Client: One glutamine on a strand of my target is held by three consecutive residues of my nanobody's CDR3. The target is an Imm1 family immunity protein from the Burkholderia cepacia complex.

Target sequence: MNGKDCTSVVFSTDGETVFSARGGDDNRYVAFLAIATDDTFFTLIDPDKPDGECVDLVVGEQRGSYSMRQCVARATVIQAALHFCQFGKPDPSLNWQEG

Starting nanobody: QVQLQESGGGLVQAGDSLRLSCAASGRSIKDYGMGWFRQAPGKEREFVAASFVGTYYADSVKGRFTISRNNAKNTVYLQMNSLKPEDTAVYYCVALRPLDFLSITNESYYPYWGQGTQVTVSS

Co-folded model of the target and the binder:
């Protein structure tokens, strides 16, 4: 994770599998992992957050509305990123939502 | 190869509501970023709304337009409330794969486009 204006991280193994995390405002990050061979898209979630509630975040200089469950802490992002760098897949000890 | 077909456009009065539909075929939309762009006569195409991880709206439509999708019907919707003459445009349904994502509002990152549906709002 780099500076606040560049609080976005993208890793790609070969252009086929991508991990992306963006945010940093108030320890809130939105992260996803895409697997081209499966046409699969996983969003990292915090299952302890309320379902159905949304928050507006500026992510990558774009203001969007996100589910509170999609807002994860920096530590969770780092864990997911490290597992992705090592194994190229979702960390099974974390919580992911397909779609 | 996802193919997109818009419907639901038409002529309405200012203050009316209209719901656009975008039927997708060839691939399931559950794994795609989906959105809408529009182009008024004599103007450049502009971003309207998108659903990809989060939900995004152009400032000119926030609070009036709602993007939604029904993955079981493979369909994306744009509910347009409180329509204004300035909303008159051809509306295009668009899609991108997650691997193609760089900017949600930049039309250059959307490889898949529908044919467009005309919306005309008279005063």
């Amino acid at each position: 994770m780099n500076g606040k204006d560049c609080t976005s991280v993208v890793f790609s193994t070969d252009g086929e599998t991508v991990f992306s995390a963006r945010g940093g405002d108030d320890n809130r990050y939105v992260a996803f992992l895409a697997i081209a061979t499966d046409d699969t898209f996983f969003t990292l979630i915090d299952p302890d957050k309320p379902d159905g509630e949304c928050v507006d975040l500026v992510v990558g200089e774009q203001r969007g509305s996100y589910s509170m469950r999609q807002c994860v802490a920096r530590a969770t992002v780092i864990q997911a990123a490290l597992h992705f760098c090592q194994f190229g897949k979702p960390d099974p000890s974390l919580n992911w939502q397909e779609g | 190869q996802v193919q997109l077909q818009e419907s639901g456009g038409g002529l309405v009065q200012a203050g009316d509501s209209l719901r656009l539909s975008c039927a997708a075929s060839g691939r399931s939309i559950k794994d795609y970023g989906m959105g809408w762009f529009r182009q008024a006569p004599g103007k450049e195409r502009e971003f309207v709304a998108a659903s990809f991880v989060g939900t995004y709206y152009a400032d000119s439509v926030k609070g009036r337009f709602t993007i939604s999708r029904n993955n079981a019907k493979n369909t994306v919707y744009l509910q347009m409330n409180s329509l204004k003459p300035e909303d008159t445009a051809v509306y295009y349904c668009v899609a991108l794969r997650p691997l193609d994502f760089l900017s949600i509002t930049n039309e250059s990152y959307y490889p898949y486009w529908g044919q467009g549906t005309q919306v005309t709002v008279s005063s």

Consultant: That is target Gln62, numbering sequentially along each chain rather than by an antibody scheme. The structures and effects we discuss all come from a prediction model, and real binding may differ.

Client: What about R27L? Binder Arg27, in CDR1, forms a salt bridge with target Asp39.

Consultant: The swap is predicted to be neutral. Leucine makes no lasting contact, so the bridge seems dispensable here. The starting design remains the running best.

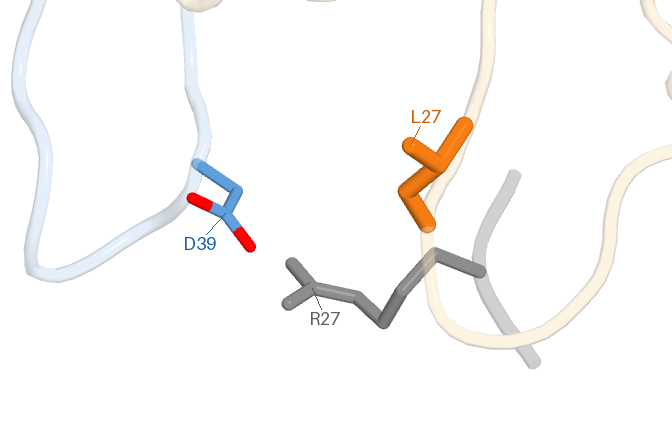
R27L beside target Asp39, with the old side chain gray, the new one orange and target residues blue. Each close-up shows one of several predicted models, with close polar atoms joined by dashes; the text follows the consensus of the predictions, so the two can differ.

Client: And F52Y/G54P/P98R/F101I? In CDR2, Phe52 rests on target Phe32 and Phe41, while Gly54 grazes Ser65 and Tyr66. In CDR3, Pro98 meets target Ala34 and Phe41, and Phe101 meets Arg22 and Phe32.

Consultant: The calculation strongly disfavors this mutant and cannot place it reliably. Several hydrophobic contacts may be disturbed, but no single swap can be blamed.

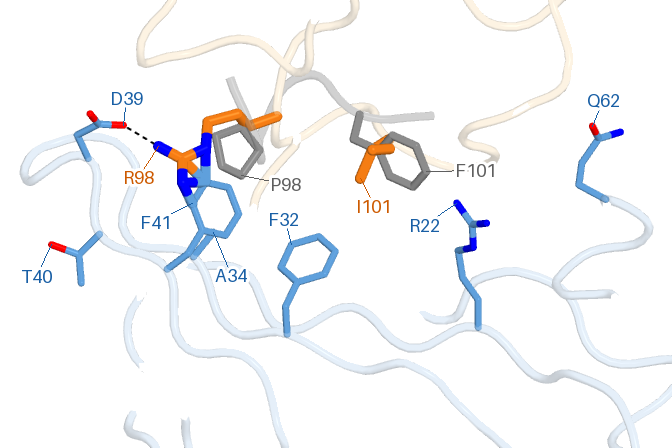
P98R and F101I near target Arg22, Phe32, Ala34 and Phe41.

Client: What about G54S alone, at that light contact with target Ser65 and Tyr66?

Consultant: Computed binding goes down sharply, and no dependable complex emerges. Perhaps even serine is too large, or the loop needs a backbone shape that only glycine adopts easily.

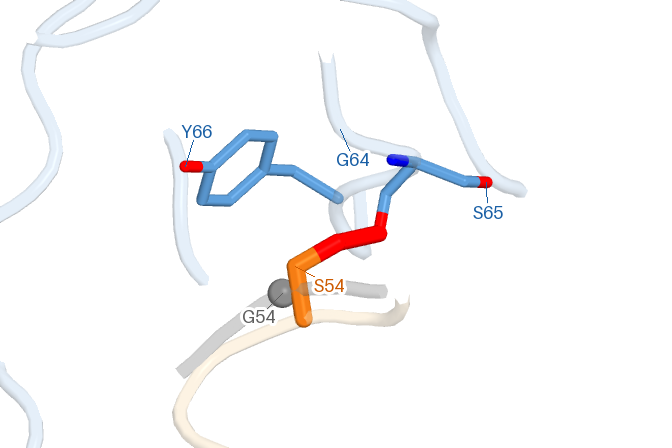
G54S beside target Gly64, Ser65 and Tyr66.

Client: How does L102F fare? Binder Leu102, in CDR3, just brushes target Arg22.

Consultant: It is predicted to be harmless, with no gain. The ring only brushes Arg22 too, so its extra surface probably goes unused. Leucine stays.

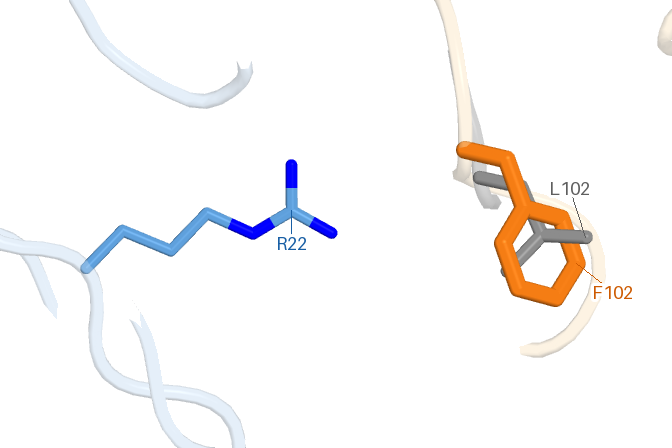
L102F near target Arg22.

Client: And D31L? Binder Asp31, in CDR1, lies against target Asp39 and close to Glu98.

Consultant: Computed binding goes up greatly, making this the running best. Leucine settles against target Ala34, Ile35, Ala36, Asp39, Thr40 and Phe41. It likely relieves repulsion between acids while covering nonpolar surface. In CDR3, Phe101 and Ser103 also gain backbone hydrogen bonds to target Gln62, and Leu102 reaches Val59.

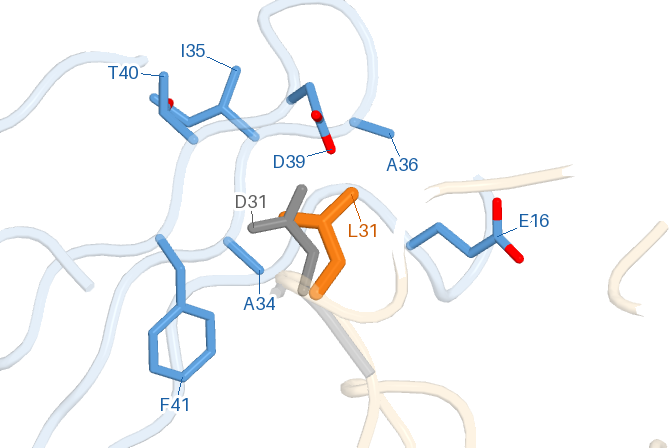
D31L near target Ala34, Ala36, Asp39 and Phe41, with the old binder laid onto the new pose.

Client: What does Y56V do? Binder Tyr56, in CDR2, lies along target Arg63, Gly64 and Tyr66, and hydrogen-bonds to that tyrosine.

Consultant: It is predicted to be deleterious, so we keep Tyr56. Valine scarcely reaches target Arg63 and Gly64 and loses Tyr66 altogether. It is probably too short to cover this strand, and it has no hydroxyl to offer.

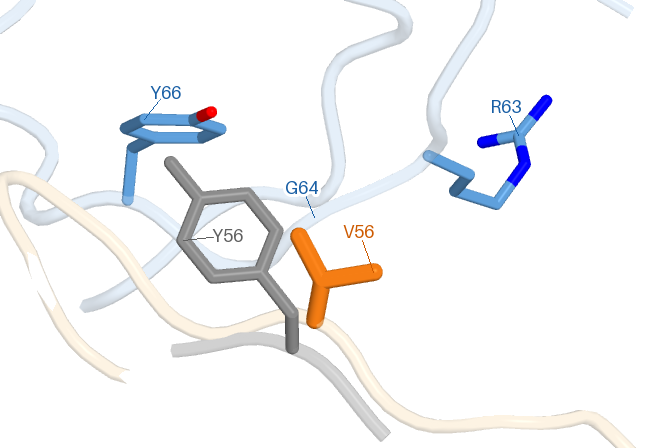
Y56V beside target Arg63, Gly64 and Tyr66.

Client: And K30Y? Binder Lys30, in CDR1, touches target Asp39 and forms a salt bridge with Glu98.

Consultant: The calculation disfavors it, and lysine stays. Tyrosine contacts target Thr40, Phe41, Glu98 and Gly99, and hydrogen-bonds to Glu98. That broader contact apparently fails to replace a positive charge between two acids.

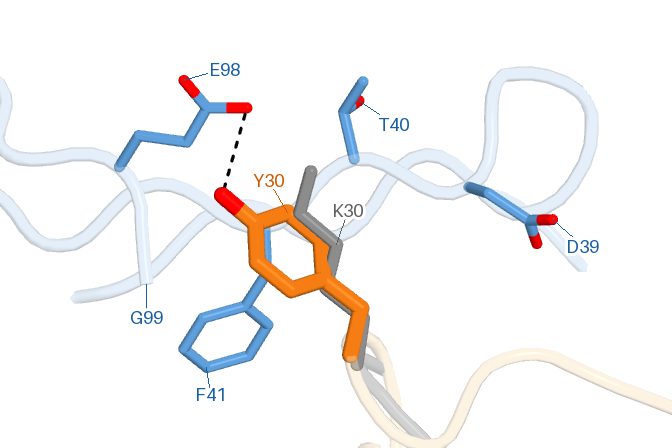
K30Y among target Asp39, Thr40, Phe41, Glu98 and Gly99.

Client: What about R27Q/Y32R/T55Q/L99Y? In the running best, binder Arg27 forms a salt bridge and Tyr32 a hydrogen bond with target Glu16. Thr55 bonds backbone to backbone with target Ser65, as Leu99 does with Gly15.

Consultant: Together they are predicted to be harmful, and none is kept. Binder Gln27 and Arg32 find no stable partner, Gln55 retains the backbone bond, and Tyr99 moves to target Val18, Ala34 and the backbone of Glu16 and Ala36. Binder Leu31 loses Ala34 and Ile35, which may contribute, but the four effects cannot be separated.

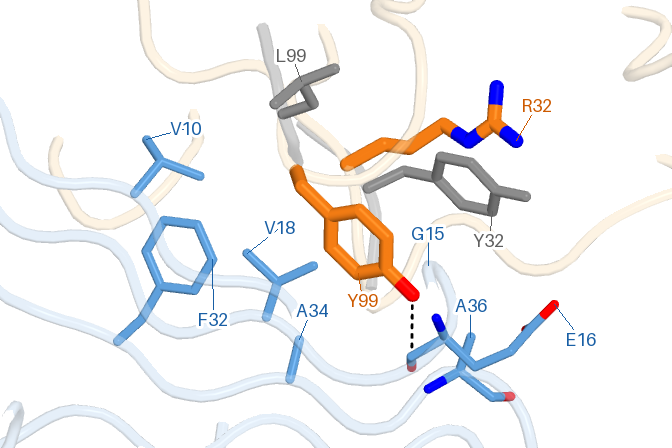
L99Y and Y32R near target Gly15, Glu16, Val18, Ala34 and Ala36.

Client: And G54L? The binder's glycine still only skims target Ser65 and Tyr66.

Consultant: This is heavily disfavored by the calculation, with no trustworthy placement of the binder. Since a small polar side chain and a larger nonpolar one both fare badly, the likely trouble is having a side chain at all.

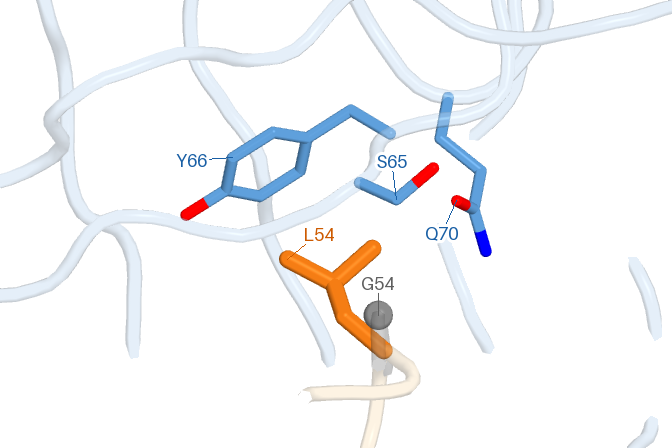
G54L near target Ser65, Tyr66 and Gln70.

Client: What happens with S108D? Binder Ser108, in CDR3, has no regular contact with the target.

Consultant: Computed binding is essentially unchanged. Aspartate also stays clear, presumably leaving its charge in solvent. The running best keeps serine.

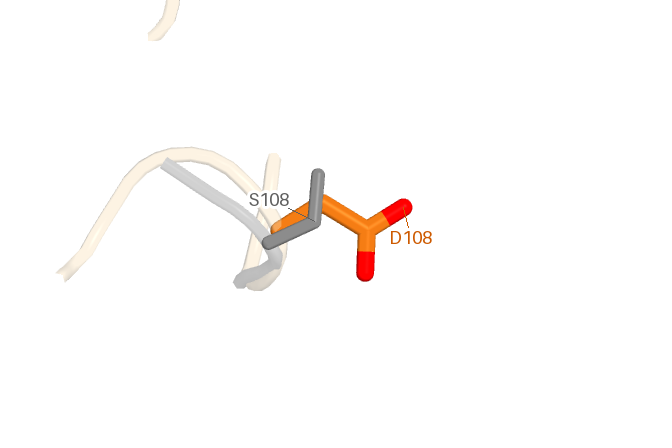
S108D, with no target residue close enough to be drawn.

Client: And L31I? Binder Leu31 covers target Ala34 through Ala36 and Asp39 through Phe41.

Consultant: It is predicted to be beneficial and becomes the running best. Isoleucine touches target Glu16, Ala34, Ala36 and Phe41, while binder Ser28 gains a hydrogen bond and Lys30 a salt bridge to Asp39. Branching nearer the backbone may seat CDR1 better while keeping the position nonpolar.

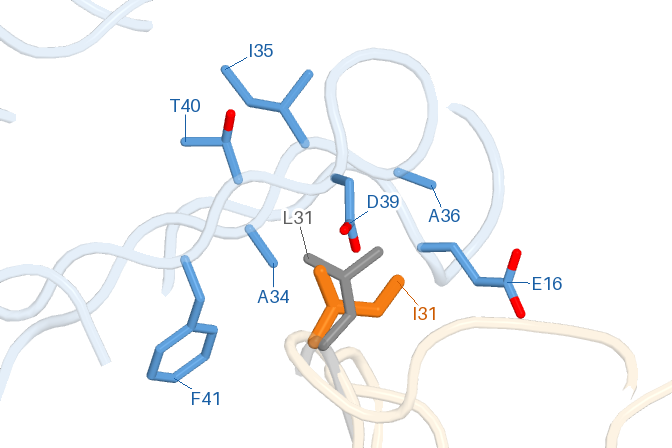
L31I among target Glu16, Ala34, Ala36, Asp39 and Phe41.

Client: What about S28G/V53I/Y56F/F101L? Binder Ser28 has that bond to Asp39. Val53 touches target Val30, Phe32 and Tyr66, with a backbone bond to Gln70. Tyr56 lies along the target strand and bonds to Tyr66, and Phe101 touches Phe32, with a backbone bond to Gln62.

Consultant: Computed binding goes far down, so all are dropped. Ile53 keeps its contacts and adds target Phe41, but Gly28 and Phe56 lose their hydrogen bonds, and Leu101 only grazes Arg22 and Gln62. Binder Lys30 also loses both salt bridges. These losses plausibly add up, though none is isolated.

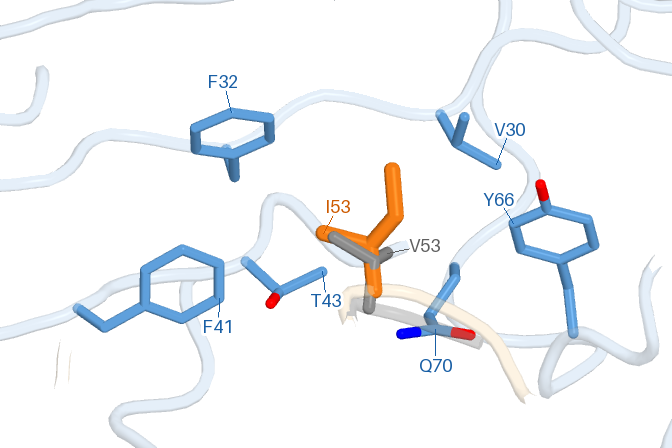
V53I near target Val30, Phe32, Phe41, Tyr66 and Gln70.

Client: And G33A/S103G/I104L/Y109E? Binder Gly33 in CDR1 and Tyr109 in CDR3 have no lasting target contact. Ser103 and Ile104 bond to target Gln62 through their backbones, and Ile104 also leans on it.

Consultant: The calculation favors this mutant, and all four swaps enter the running best. Gly103 and Leu104 preserve those contacts, while Ala33 and Glu109 stay off the target. Binder Arg27 shifts from target Glu16 to Asp39 and the backbone of Ala36. The contacts do not clearly explain the gain or single out a swap.

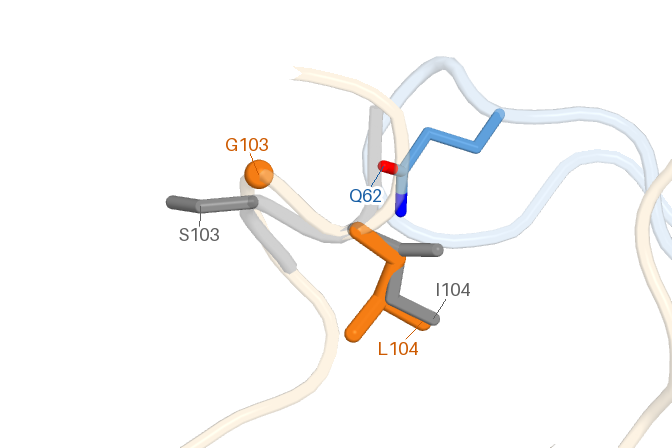
I104L and S103G beside target Gln62.

Client: What about F52M/T55S/D100V/F101Y? Binder Phe52 rests on target Phe32 and Phe41, Thr55 has its backbone bond to Ser65, and Asp100 skims Val10, Ser20 and Phe32. Phe101 now nestles among target Ala21, Arg22, Val30, Ala31, Phe32 and Val59, and bonds to Gln62.

Consultant: They are predicted to be very harmful, and the running best stands. Met52 loses target Phe41, Ser55 keeps its bond, and Val100 touches Val10. Tyr101 retains only Val59, perhaps because its hydroxyl fits that largely nonpolar pocket poorly, but the other swaps may share responsibility.

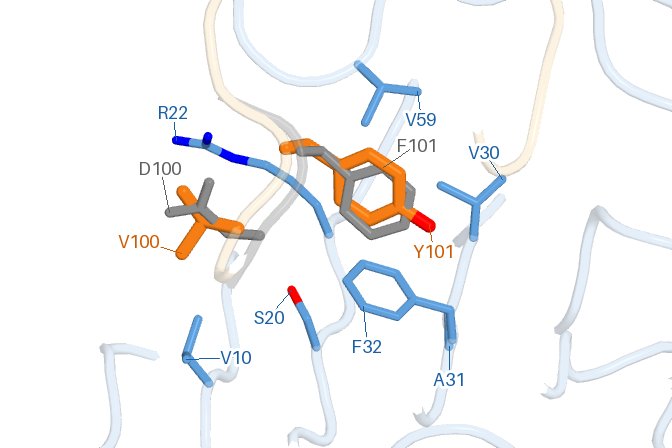
F101Y and D100V near target Val10, Arg22, Val30, Phe32 and Val59.

Client: And T105Y? Binder Thr105, in CDR3, makes a backbone hydrogen bond to target Gln62.

Consultant: This is predicted to be neutral, so threonine stays. Tyrosine gives up that bond but lies against target Gln62 and bonds to the backbone of Arg63, apparently an even trade.

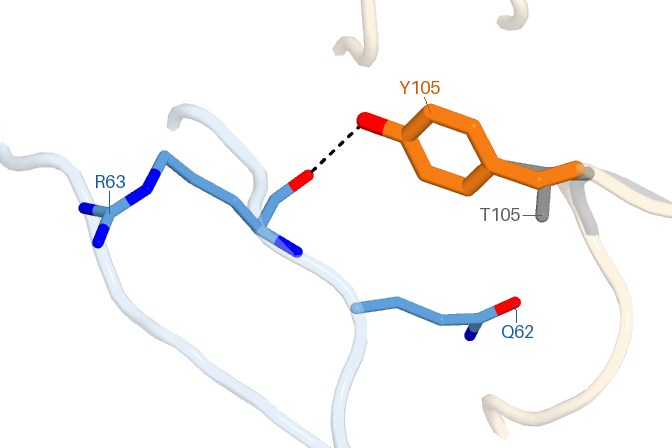
T105Y beside target Gln62 and Arg63.

Client: What does G54L do in the present running best, where Gly54 again lightly touches target Ser65 and Tyr66?

Consultant: It is predicted to be strongly deleterious and is discarded. Leucine contacts target Tyr66, while binder Val53 and Tyr56 both lose their hold on that ring. This suggests that a side chain here crowds out its neighbors.

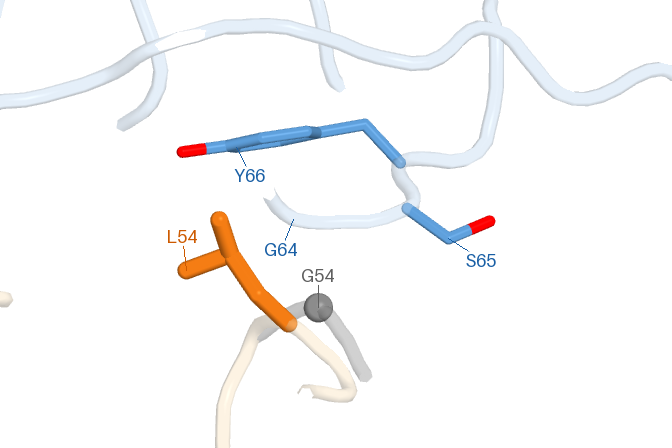
G54L against target Gly64, Ser65 and Tyr66.

Client: Which design is best overall?

Consultant: The one carrying D31I/G33A/S103G/I104L/Y109E. Its computed binding is far above the start's, and its interface is predicted with confidence.

Final nanobody: QVQLQESGGGLVQAGDSLRLSCAASGRSIKIYAMGWFRQAPGKEREFVAASFVGTYYADSVKGRFTISRNNAKNTVYLQMNSLKPEDTAVYYCVALRPLDFLGLTNESEYPYWGQGTQVTVSS

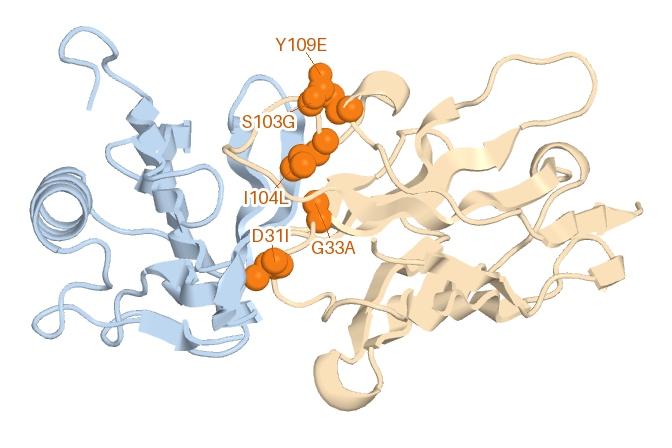
The whole final complex, with the target pale blue, the binder pale orange and side chains that differ from the start as orange spheres.

Client: So what does this target want from a binder?

Consultant: The predictions favor a branched hydrophobic residue at binder position 31, with isoleucine ahead of leucine, against target Ala34 and Ala36. They favor lysine at 30 by the target's acids, glycine at 54, and tyrosine at 56 against target Tyr66.

Binder Phe52, Val53 and Phe101 cover the hydrophobic surface around target Phe32 and Phe41. They look worth keeping, though they are only swapped in groups. Binder position 55 bonds to target Ser65, and 103 through 105 to Gln62, through their backbones, which probably leaves more freedom in the side chains. Single swaps at 27, 102, 105 and 108 make little predicted difference.

The calculation argues against aspartate at 31, trading Lys30 for tyrosine, shrinking Tyr56 to valine and, above all, adding a side chain at 54.